Engineer: The target is the DUF930 domain-containing protein from Paludibacterium paludis.
Target sequence, numbered from its first residue: MQTVLWKSVMTTVLIGITALAHADEPVKLSEAQQKRVDAAIARLKSAEDRATASAWSTAKKAAEILCGPASLRAAKKQDPSVDKVFLGDNSTESLKLVSAGRLEGRGSMRTRKGWRDMTFVCTLNPMSGKTVRVAITPTR
Starting nanobody, numbered the same way: DVQLQASGGGSVQAGGSLRLSCVASQNIAGSNGLGWYRQVPGSQRERVALIFLRDGWDAGSVEGRFTISRDNAKNSIYLQMNNLKPEDSAVYYCRAPNSDRYWGQGTQVTVSS

Co-folded model of the target and the binder:
């Protein structure tokens, strides 16, 4: 196993090493999505808010900037009293950019009865940079 | 670790107001999920108010009675609580990034009818 088969085993070892190195590659936004994100951040009125939003993770930028408006509309369809939606929380695990086409996570929505916890799936169009839909599941 | 100091609690009659303050030991600019939480003994902590940006992505409590704000220069967030009700009585905690383990002592709010 350590001789001529080692070249075959070395290929297996390289495949294993390559697979491990590949498994954690960060997901990136498309050029169209990044352009929308950058433009939205630039339009924030205060320098402090621009700096704050610029420091967000890619997943947080996608959540608040790309998915936010559609999330509010989706939440209002379920409960018309919803007037705010927050996507993500203090935990880095609260948001996952699965691909340029899909963001998943936890969030909160403010209703007449109080803050409700929820999970969401945001479907994105990477070519246009637009949000296709947001599905919200209250979890309380 | 970010250390948090909540203050401004106290006793107040129903219908009254209080302003809570929370000072962080480190710069809170760029933070995800700054907010206020409260806990009644024997219950889990519940979310009261969240803020991400100073000028547009803040959200206080339901009914509009509570308003959250932040002052990055002072590393502080605030909770303005108006028209207080007895069911608002609780220990109030603030939370900043990287403080998942440490909630601090909180500040007691007691609203009497």
């Amino acid at each position: 196993m350590q001789t001529v088969l080692w070249k075959s085993v070395m290929t297996t070892v390289l495949i294993g090493i390559t697979a491990l190195a590949h498994a954690d590659e960060p997901v990136k936004l498309s050029e169209a999505q990044q352009k929308r994100v950058d433009a939205a951040i630039a339009r924030l009125k205060s320098a402090e808010d621009r700096a704050t939003a610029s420091a967000w993770s890619t997943a947080k930028k996608a959540a608040e900037i790309l998915c936010g408006p559609a999330s509010l509309r989706a939440a209002k369809k379920q409960d018309p009293s919803v007037d705010k939606v927050f996507l993500g929380d203090n935990s880095t695990e609260s948001l996952k950019l699965v691909s340029a086409g899909r963001l998943e996570g936890r969030g909160s929505m403010r209703t007449r009865k109080g803050w409700r916890d929820m999970t969401f799936v945001c479907t994105l169009n990477p070519m246009s940079g637009k949000t296709v839909r947001v599905a919200i599941t209250p979890t309380r | 670790d970010v250390q948090l100091q909540a203050s401004g609690g106290g006793s107040v009659q129903a219908g009254g107001s209080l302003r809570l303050s929370c000072v962080a030991s480190q710069n809170i600019a760029g933070s995800n999920g700054l907010g206020w939480y409260r806990q009644v003994p024997g219950s889990q902590r519940e979310r009261v108010a969240l803020i991400f940006l100073r000028d547009g992505w803040d959200a206080g409590s339901v009914e509009g009675r509570f308003t959250i704000s932040r002052d990055n220069a002072k590393n502080s967030i605030y909770l303005q609580m108006n028209n207080l009700k007895p069911e608002d009585s609780a220990v109030y905690y603030c939370r900043a990034p990287n403080s998942d383990r440490y909630w601090g002592q909180g500040t007691q709010v007691t609203v009497s009818s």
Every structure and every verdict on binding here is computed, and nothing has been measured.

Engineer: The first candidate carries I51Y and F52Y, both in CDR2. Do these changes compromise recognition of the target?

Analyst: Yes, recognition is predicted to be compromised, so the starting design remains the baseline. Phe52 packs on target Lys60, Glu64 and Phe86, while Ile51 only grazes Phe86. With two tyrosines, the model can't place either side chain reliably, so there are no new contacts to compare. Perhaps the larger residue at 51 is hard to fit.

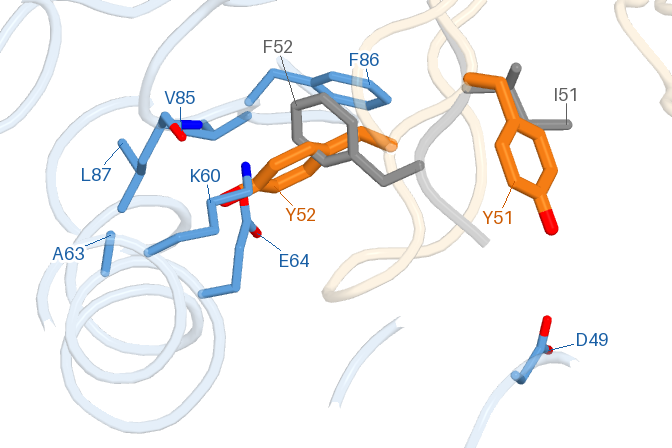
Close-up of I51Y and F52Y near target Lys60, Glu64 and Phe86, with old side chains gray, new ones orange and the target's residues blue. The close-ups each come from a single predicted structure, whose polar contacts are dashed; the text counts only contacts that most of the models share.

Engineer: Next come W57Y and D58E, further along CDR2. Do they make the binder–target association less stable?

Analyst: No, it is predicted to become far more stable, and this candidate becomes the baseline. Trp57 and Asp58 each have only marginal contacts. Tyr57 packs on target Lys84, Arg110 and Trp115, and the backbone of Glu58 hydrogen-bonds to Arg110. Binder Arg54 also moves its salt bridge from target Glu48 to Asp49. The tyrosine's aromatic packing probably helps, but the two changes aren't tested apart.

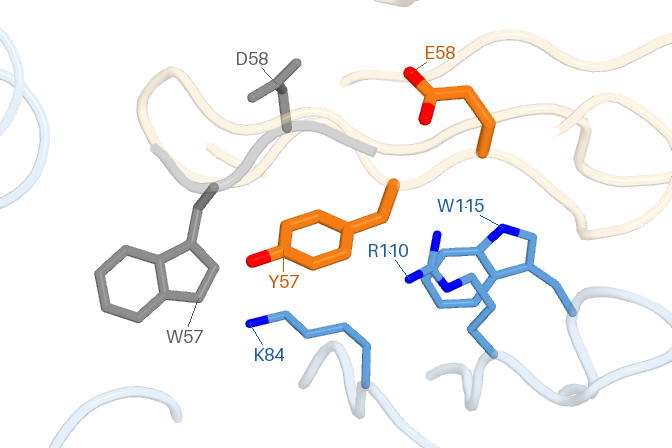
Close-up of W57Y and D58E beside target Lys84, Arg110 and Trp115, with the old binder laid onto the new pose.

Engineer: I need a short answer on G33D in CDR1 with L53I in CDR2. What is the expected effect on binding?

Analyst: Expected to diminish it greatly, so the baseline stands. Asp33 gains packing on target Asp89 and Asn90, where Gly33 has little contact. Ile53 keeps Leu53's packing on target Leu44, Asp49 and Trp56 but loses Thr52. That small loss hardly accounts for so large a drop, and the contacts don't show which change is to blame.

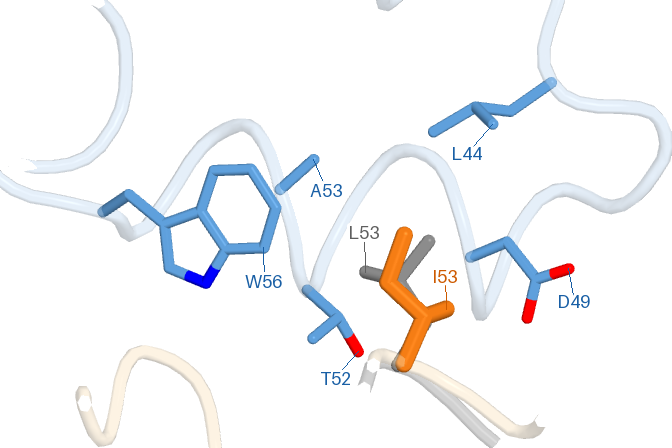
Close-up of L53I among target Leu44, Asp49, Thr52 and Trp56.

Engineer: Comment on whether L34I in CDR1 plus P97S in CDR3 favours or disfavours binding.

Analyst: The pair is predicted to favour binding, and it is carried forward as the baseline. The contacts don't explain why: residue 34 has no steady contact with the target before or after, and Ser97 only brushes target Asn90, on which Pro97 packs. The benefit belongs to the pair, not to either change alone.

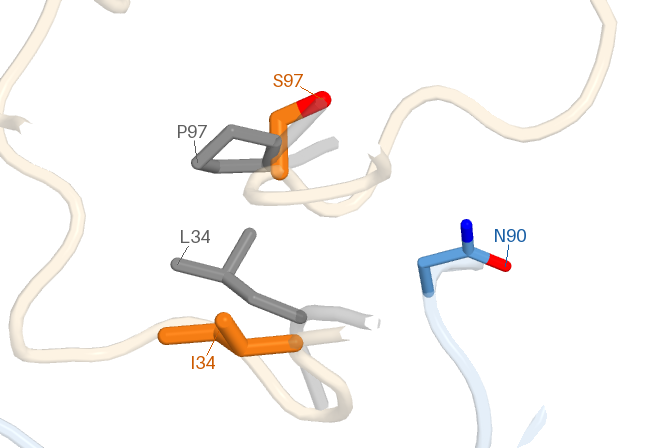
Close-up of P97S and L34I, with target Asn90 drawn.

Engineer: Now E58I in CDR2 and R95K in CDR3. Is this a worse binder than the baseline?

Analyst: Yes, it is predicted to bind far worse, and the baseline is kept. Ile58 retains the backbone hydrogen bond to target Arg110, so that bond isn't the problem. Lys95 loses the packing of Arg95 on target Asn90, and Asn32 loses a backbone hydrogen bond to target Lys60. Those losses may contribute, though the changes aren't separated.

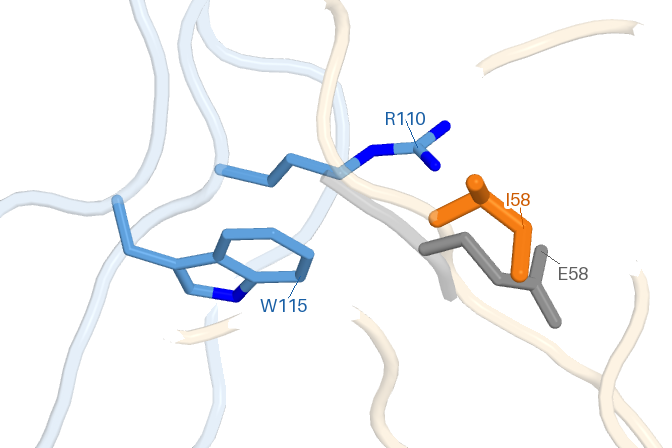
Close-up of E58I near target Arg110 and Trp115.

Engineer: G33Q returns to CDR1, where glycine offers no side chain. Does it compromise recognition?

Analyst: No, recognition is predicted to improve, and G33Q joins the baseline. As the only change, it can take the credit. The Gln33 side chain hydrogen-bonds to the backbone of target Gly88 and packs on Asp89. Nearby, Asn32 now packs on Gly88, and the backbone of Ser97 hydrogen-bonds to target Asn90. A long polar side chain seems to suit this loop.

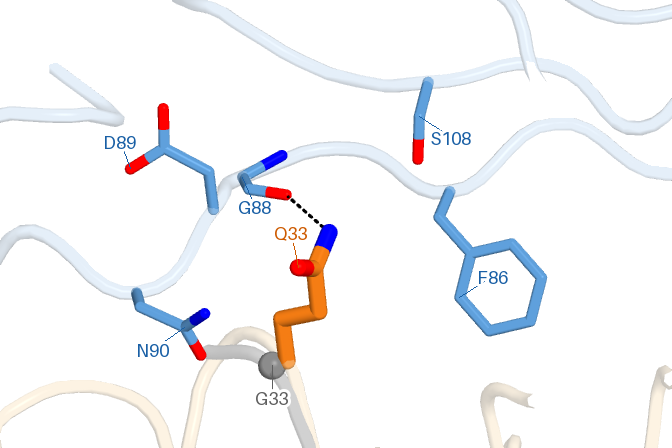
Close-up of G33Q by target Gly88, Asp89 and Asn90.

Engineer: Does L50I, in CDR2, make the association less stable?

Analyst: No, stability is predicted to be about the same, so the baseline is unchanged. Ile50 packs on target Phe86 and Trp115 just as Leu50 does. The two residues are similar in size and equally greasy, which probably explains the tolerance. A few neighbouring contacts disappear, including Tyr57 on Trp115, without a predicted penalty.

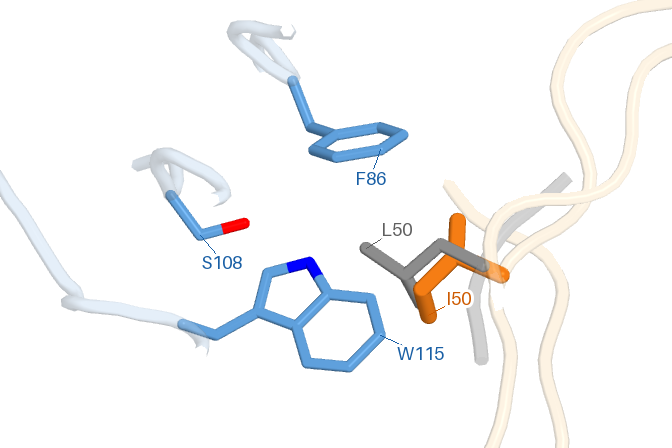
Close-up of L50I against target Phe86 and Trp115.

Engineer: In brief, what is the expected effect of I51R with F52Y?

Analyst: Expected to diminish binding greatly, and the baseline stands. Phe52 now packs on target Trp56, Glu64, Lys84 and Phe86. Once again the model can't settle on a position for either new side chain, so the contacts offer no explanation. A long, charged residue at 51 may simply be hard to accommodate.

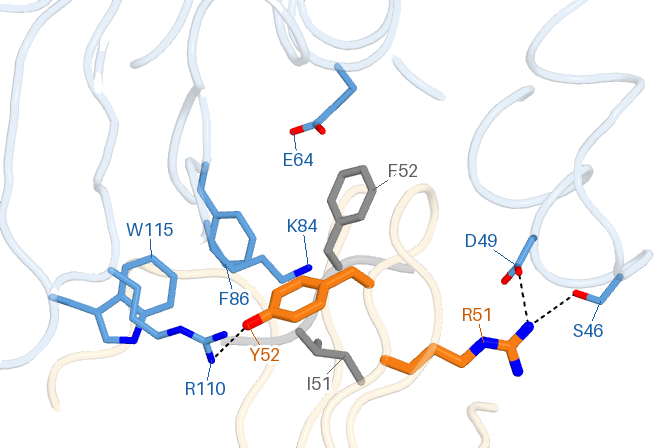
Close-up of I51R and F52Y, with target Glu64, Lys84, Phe86 and Trp115 among the residues drawn.

Engineer: Does F52V with E58D favour or disfavour binding?

Analyst: It is predicted to disfavour binding, and the baseline holds. Val52 still packs on target Trp56 and Phe86 but no longer reaches Glu64 or Lys84. Asp58 loses the backbone hydrogen bond to target Arg110. Valine's smaller size plausibly accounts for the lost packing, but either change could be costing affinity in the model.

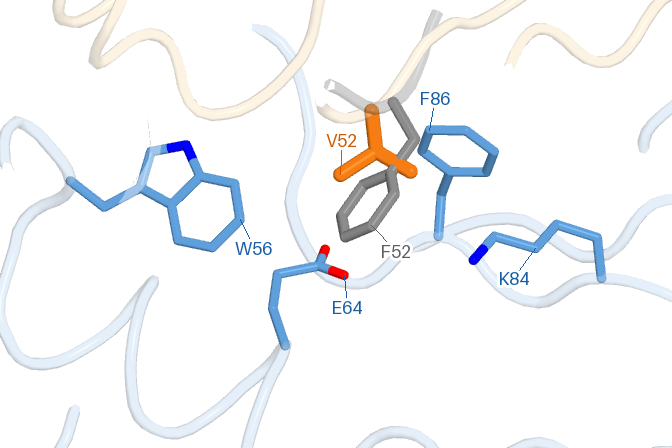
Close-up of F52V near target Trp56, Glu64, Lys84 and Phe86.

Engineer: N32W in CDR1 comes with R54T in CDR2. Is it a worse binder than the baseline?

Analyst: Yes, it is predicted to bind worse, and the baseline stays. Asn32 holds target Lys60 through its backbone, packs on Gly88 and hydrogen-bonds to Ser94; Trp32 merely grazes Asn90. Thr54 hydrogen-bonds to target Asp49 but cannot replace arginine's salt bridge there. The whole binder also shifts, so the cost can't be assigned to one change.

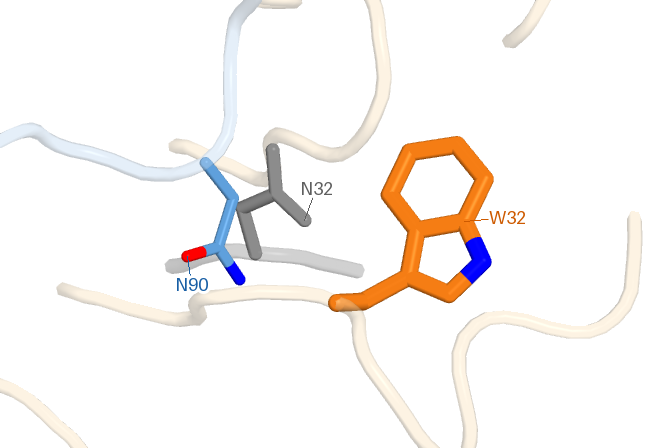
Close-up of N32W near target Asn90, with the old binder laid onto the new pose.

Engineer: Do L50R and R54E compromise recognition?

Analyst: Yes, recognition is predicted to be severely compromised, and the baseline is retained. Arg50 still packs on target Phe86 and Trp115 and even gains a hydrogen bond to Ser108. Glu54, however, puts a negative charge close to target Asp49 where arginine makes a salt bridge. That repulsion is a likely contributor, though L50R may share the blame.

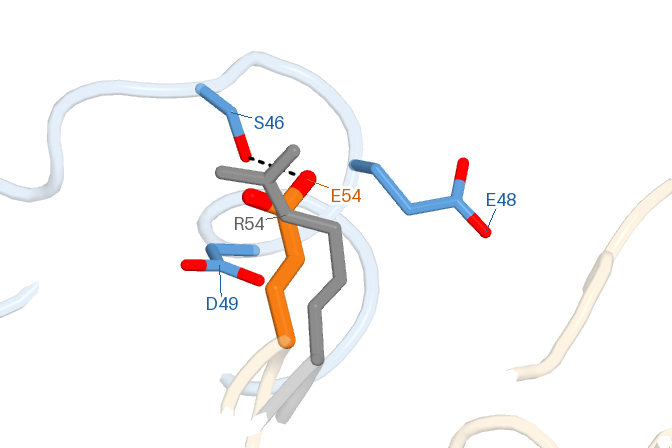
Close-up of R54E beside target Glu48 and Asp49.

Engineer: F52V appears again, now with S97H in CDR3. Is the association less stable?

Analyst: Yes, it is predicted to be less stable, so the baseline remains. Val52 again keeps target Trp56 and Phe86 but drops Glu64 and Lys84. His97 loses serine's backbone hydrogen bond to target Asn90. Either loss could matter, and this pairing can't say which matters more.

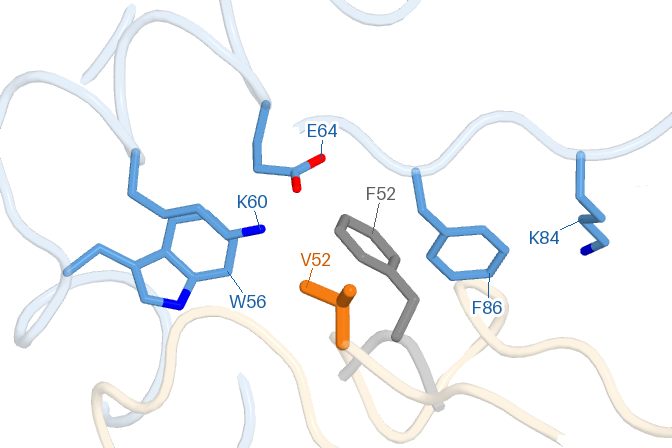
Close-up of F52V among target Trp56, Glu64, Lys84 and Phe86.

Engineer: What is the expected effect of N32Q plus F52D?

Analyst: Expected to diminish binding greatly; the baseline is not replaced. Gln32 gains hydrogen bonds to the backbone of target Asp89 and Ser91. Asp52 makes a salt bridge with target Lys84 but sits near the like charge of Glu64 and loses Trp56. Swapping a large aromatic for a small acid is the likelier culprit, although the two changes come together.

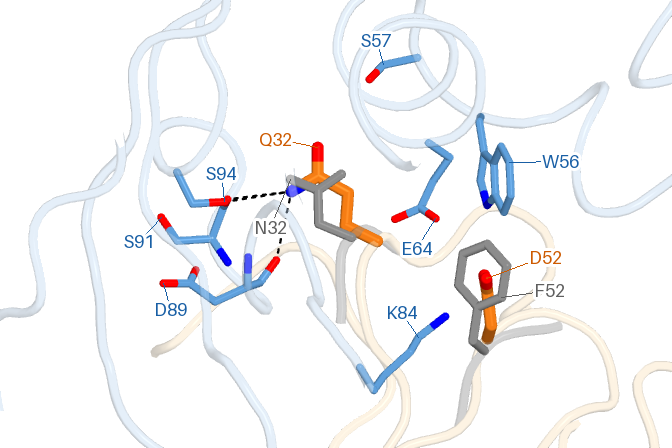
Close-up of N32Q and F52D, with target Trp56, Glu64, Lys84, Asp89 and Ser91 among the residues drawn.

Engineer: Comment on L53F with S97D.

Analyst: The pair is predicted to disfavour binding, and the baseline stands. Phe53 keeps target Asp49, Thr52 and Trp56 but loses Leu44. Asp97 packs on target Asp89 and Ser91, yet gives up the backbone hydrogen bond to Asn90. Placing an acid beside Asp89 may hurt, but the contribution of L53F is unknown.

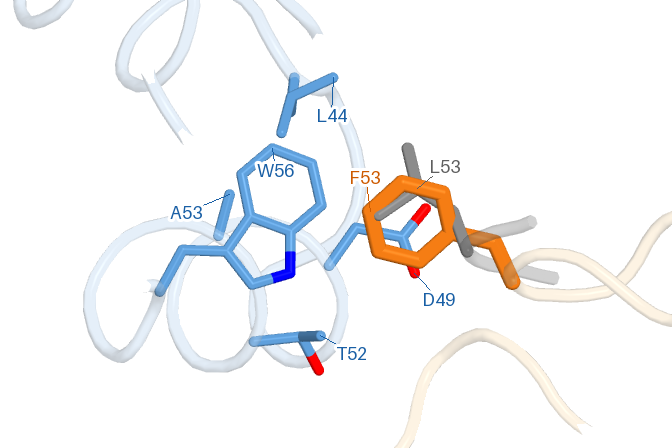
Close-up of L53F near target Leu44, Asp49, Thr52 and Trp56.

Engineer: Q33E alters only the charge at position 33. Is it a worse binder than the baseline?

Analyst: No, it is predicted to bind about as well, and the baseline keeps its glutamine. Glu33 still packs on target Asp89. It loses the side-chain hydrogen bond to the backbone of Gly88 but gains a backbone one to Asn90, and this exchange may balance out.

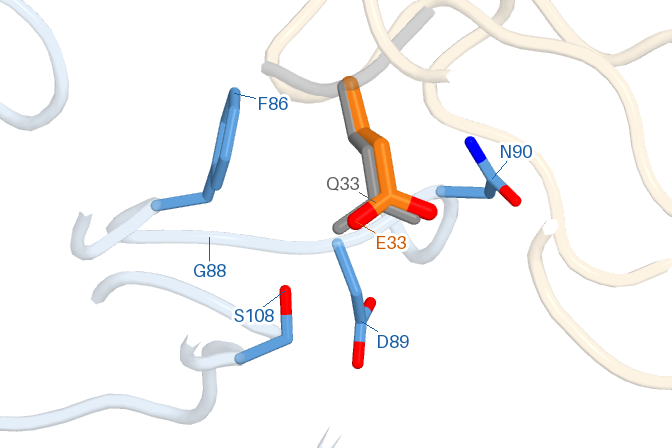
Close-up of Q33E by target Gly88, Asp89 and Asn90.

Engineer: Does G30A, in CDR1, compromise recognition?

Analyst: No, recognition is predicted to be unaffected, and the baseline carries on. Ala30 packs on target Ala55, which Gly30 barely meets, and neighbouring Ala29 reaches Thr52. One extra methyl group probably adds too little contact to matter.

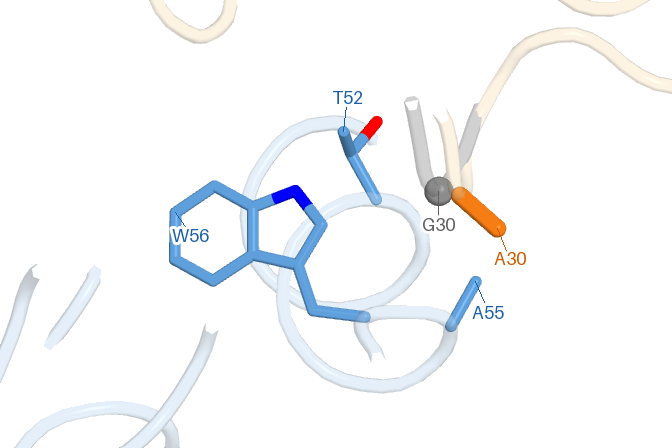
Close-up of G30A near target Thr52, Ala55 and Trp56.

Engineer: Do S31R and N32H, side by side in CDR1, make the association less stable?

Analyst: Yes, it is predicted to be less stable, so the baseline stays. His32 actually touches more of the target than Asn32, adding Ser57, Ser91, Thr92 and Leu95, while Arg31 has almost no contact. The contacts therefore don't explain the result. Arg31's positive charge in the neighbourhood of target Lys60 is one possible cause.

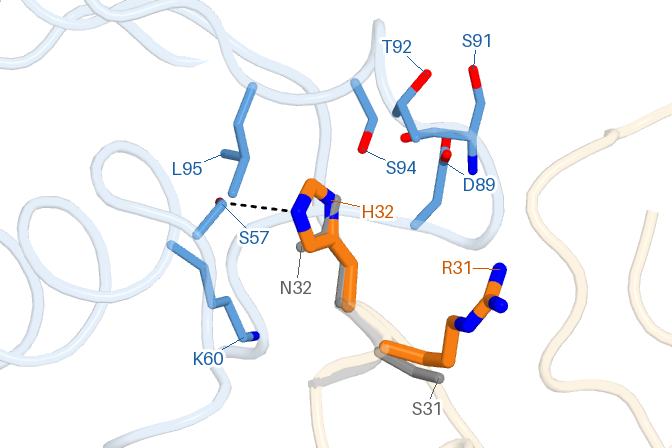
Close-up of S31R and N32H, with target Ser57, Lys60, Ser91, Ser94 and Leu95 among the residues drawn.

Engineer: Which design is the overall best?

Analyst: The baseline set by G33Q, which also carries W57Y, D58E, L34I and P97S. It is predicted to bind far better than the starting design.
Final sequence: DVQLQASGGGSVQAGGSLRLSCVASQNIAGSNQIGWYRQVPGSQRERVALIFLRDGYEAGSVEGRFTISRDNAKNSIYLQMNNLKPEDSAVYYCRASNSDRYWGQGTQVTVSS

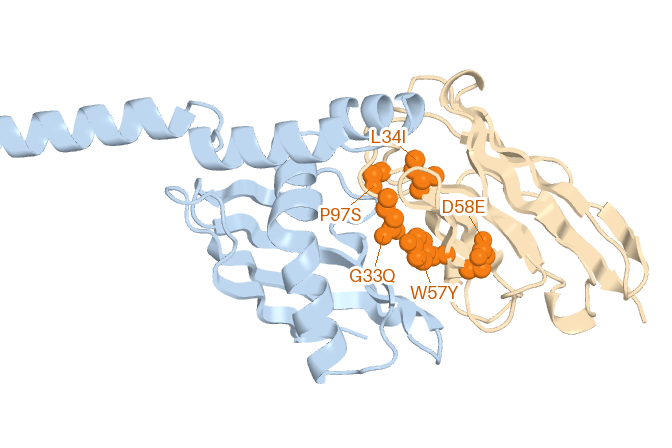
The whole final complex, with the target pale blue, the binder pale orange and the side chains that differ from the start shown as orange spheres.

Engineer: What does this target want from a binder?

Analyst: The predictions favor a greasy CDR2 core. Position 50 accepts leucine or isoleucine against target Phe86 and Trp115. Position 52 is best left as phenylalanine: tyrosine, valine and aspartate all appear only in weaker candidates, though always with a second change. Leu53 is also worth keeping, with the same doubt.

Around that core, Arg54 suits the acidic patch of target Glu48 and Asp49, so avoid an acid there. Tyr57 with Glu58 is a strong pair, not resolved into its parts. At 33, glutamine beats glycine, and glutamate does about as well as glutamine. Keep Asn32, since tryptophan, glutamine and histidine all appear in weaker candidates, even where they add contacts. Ser97 is preferable to histidine or aspartate, which both lose its backbone bond to target Asn90, again in paired tests. Avoid bulky residues at 51, and don't judge a change by its number of contacts alone.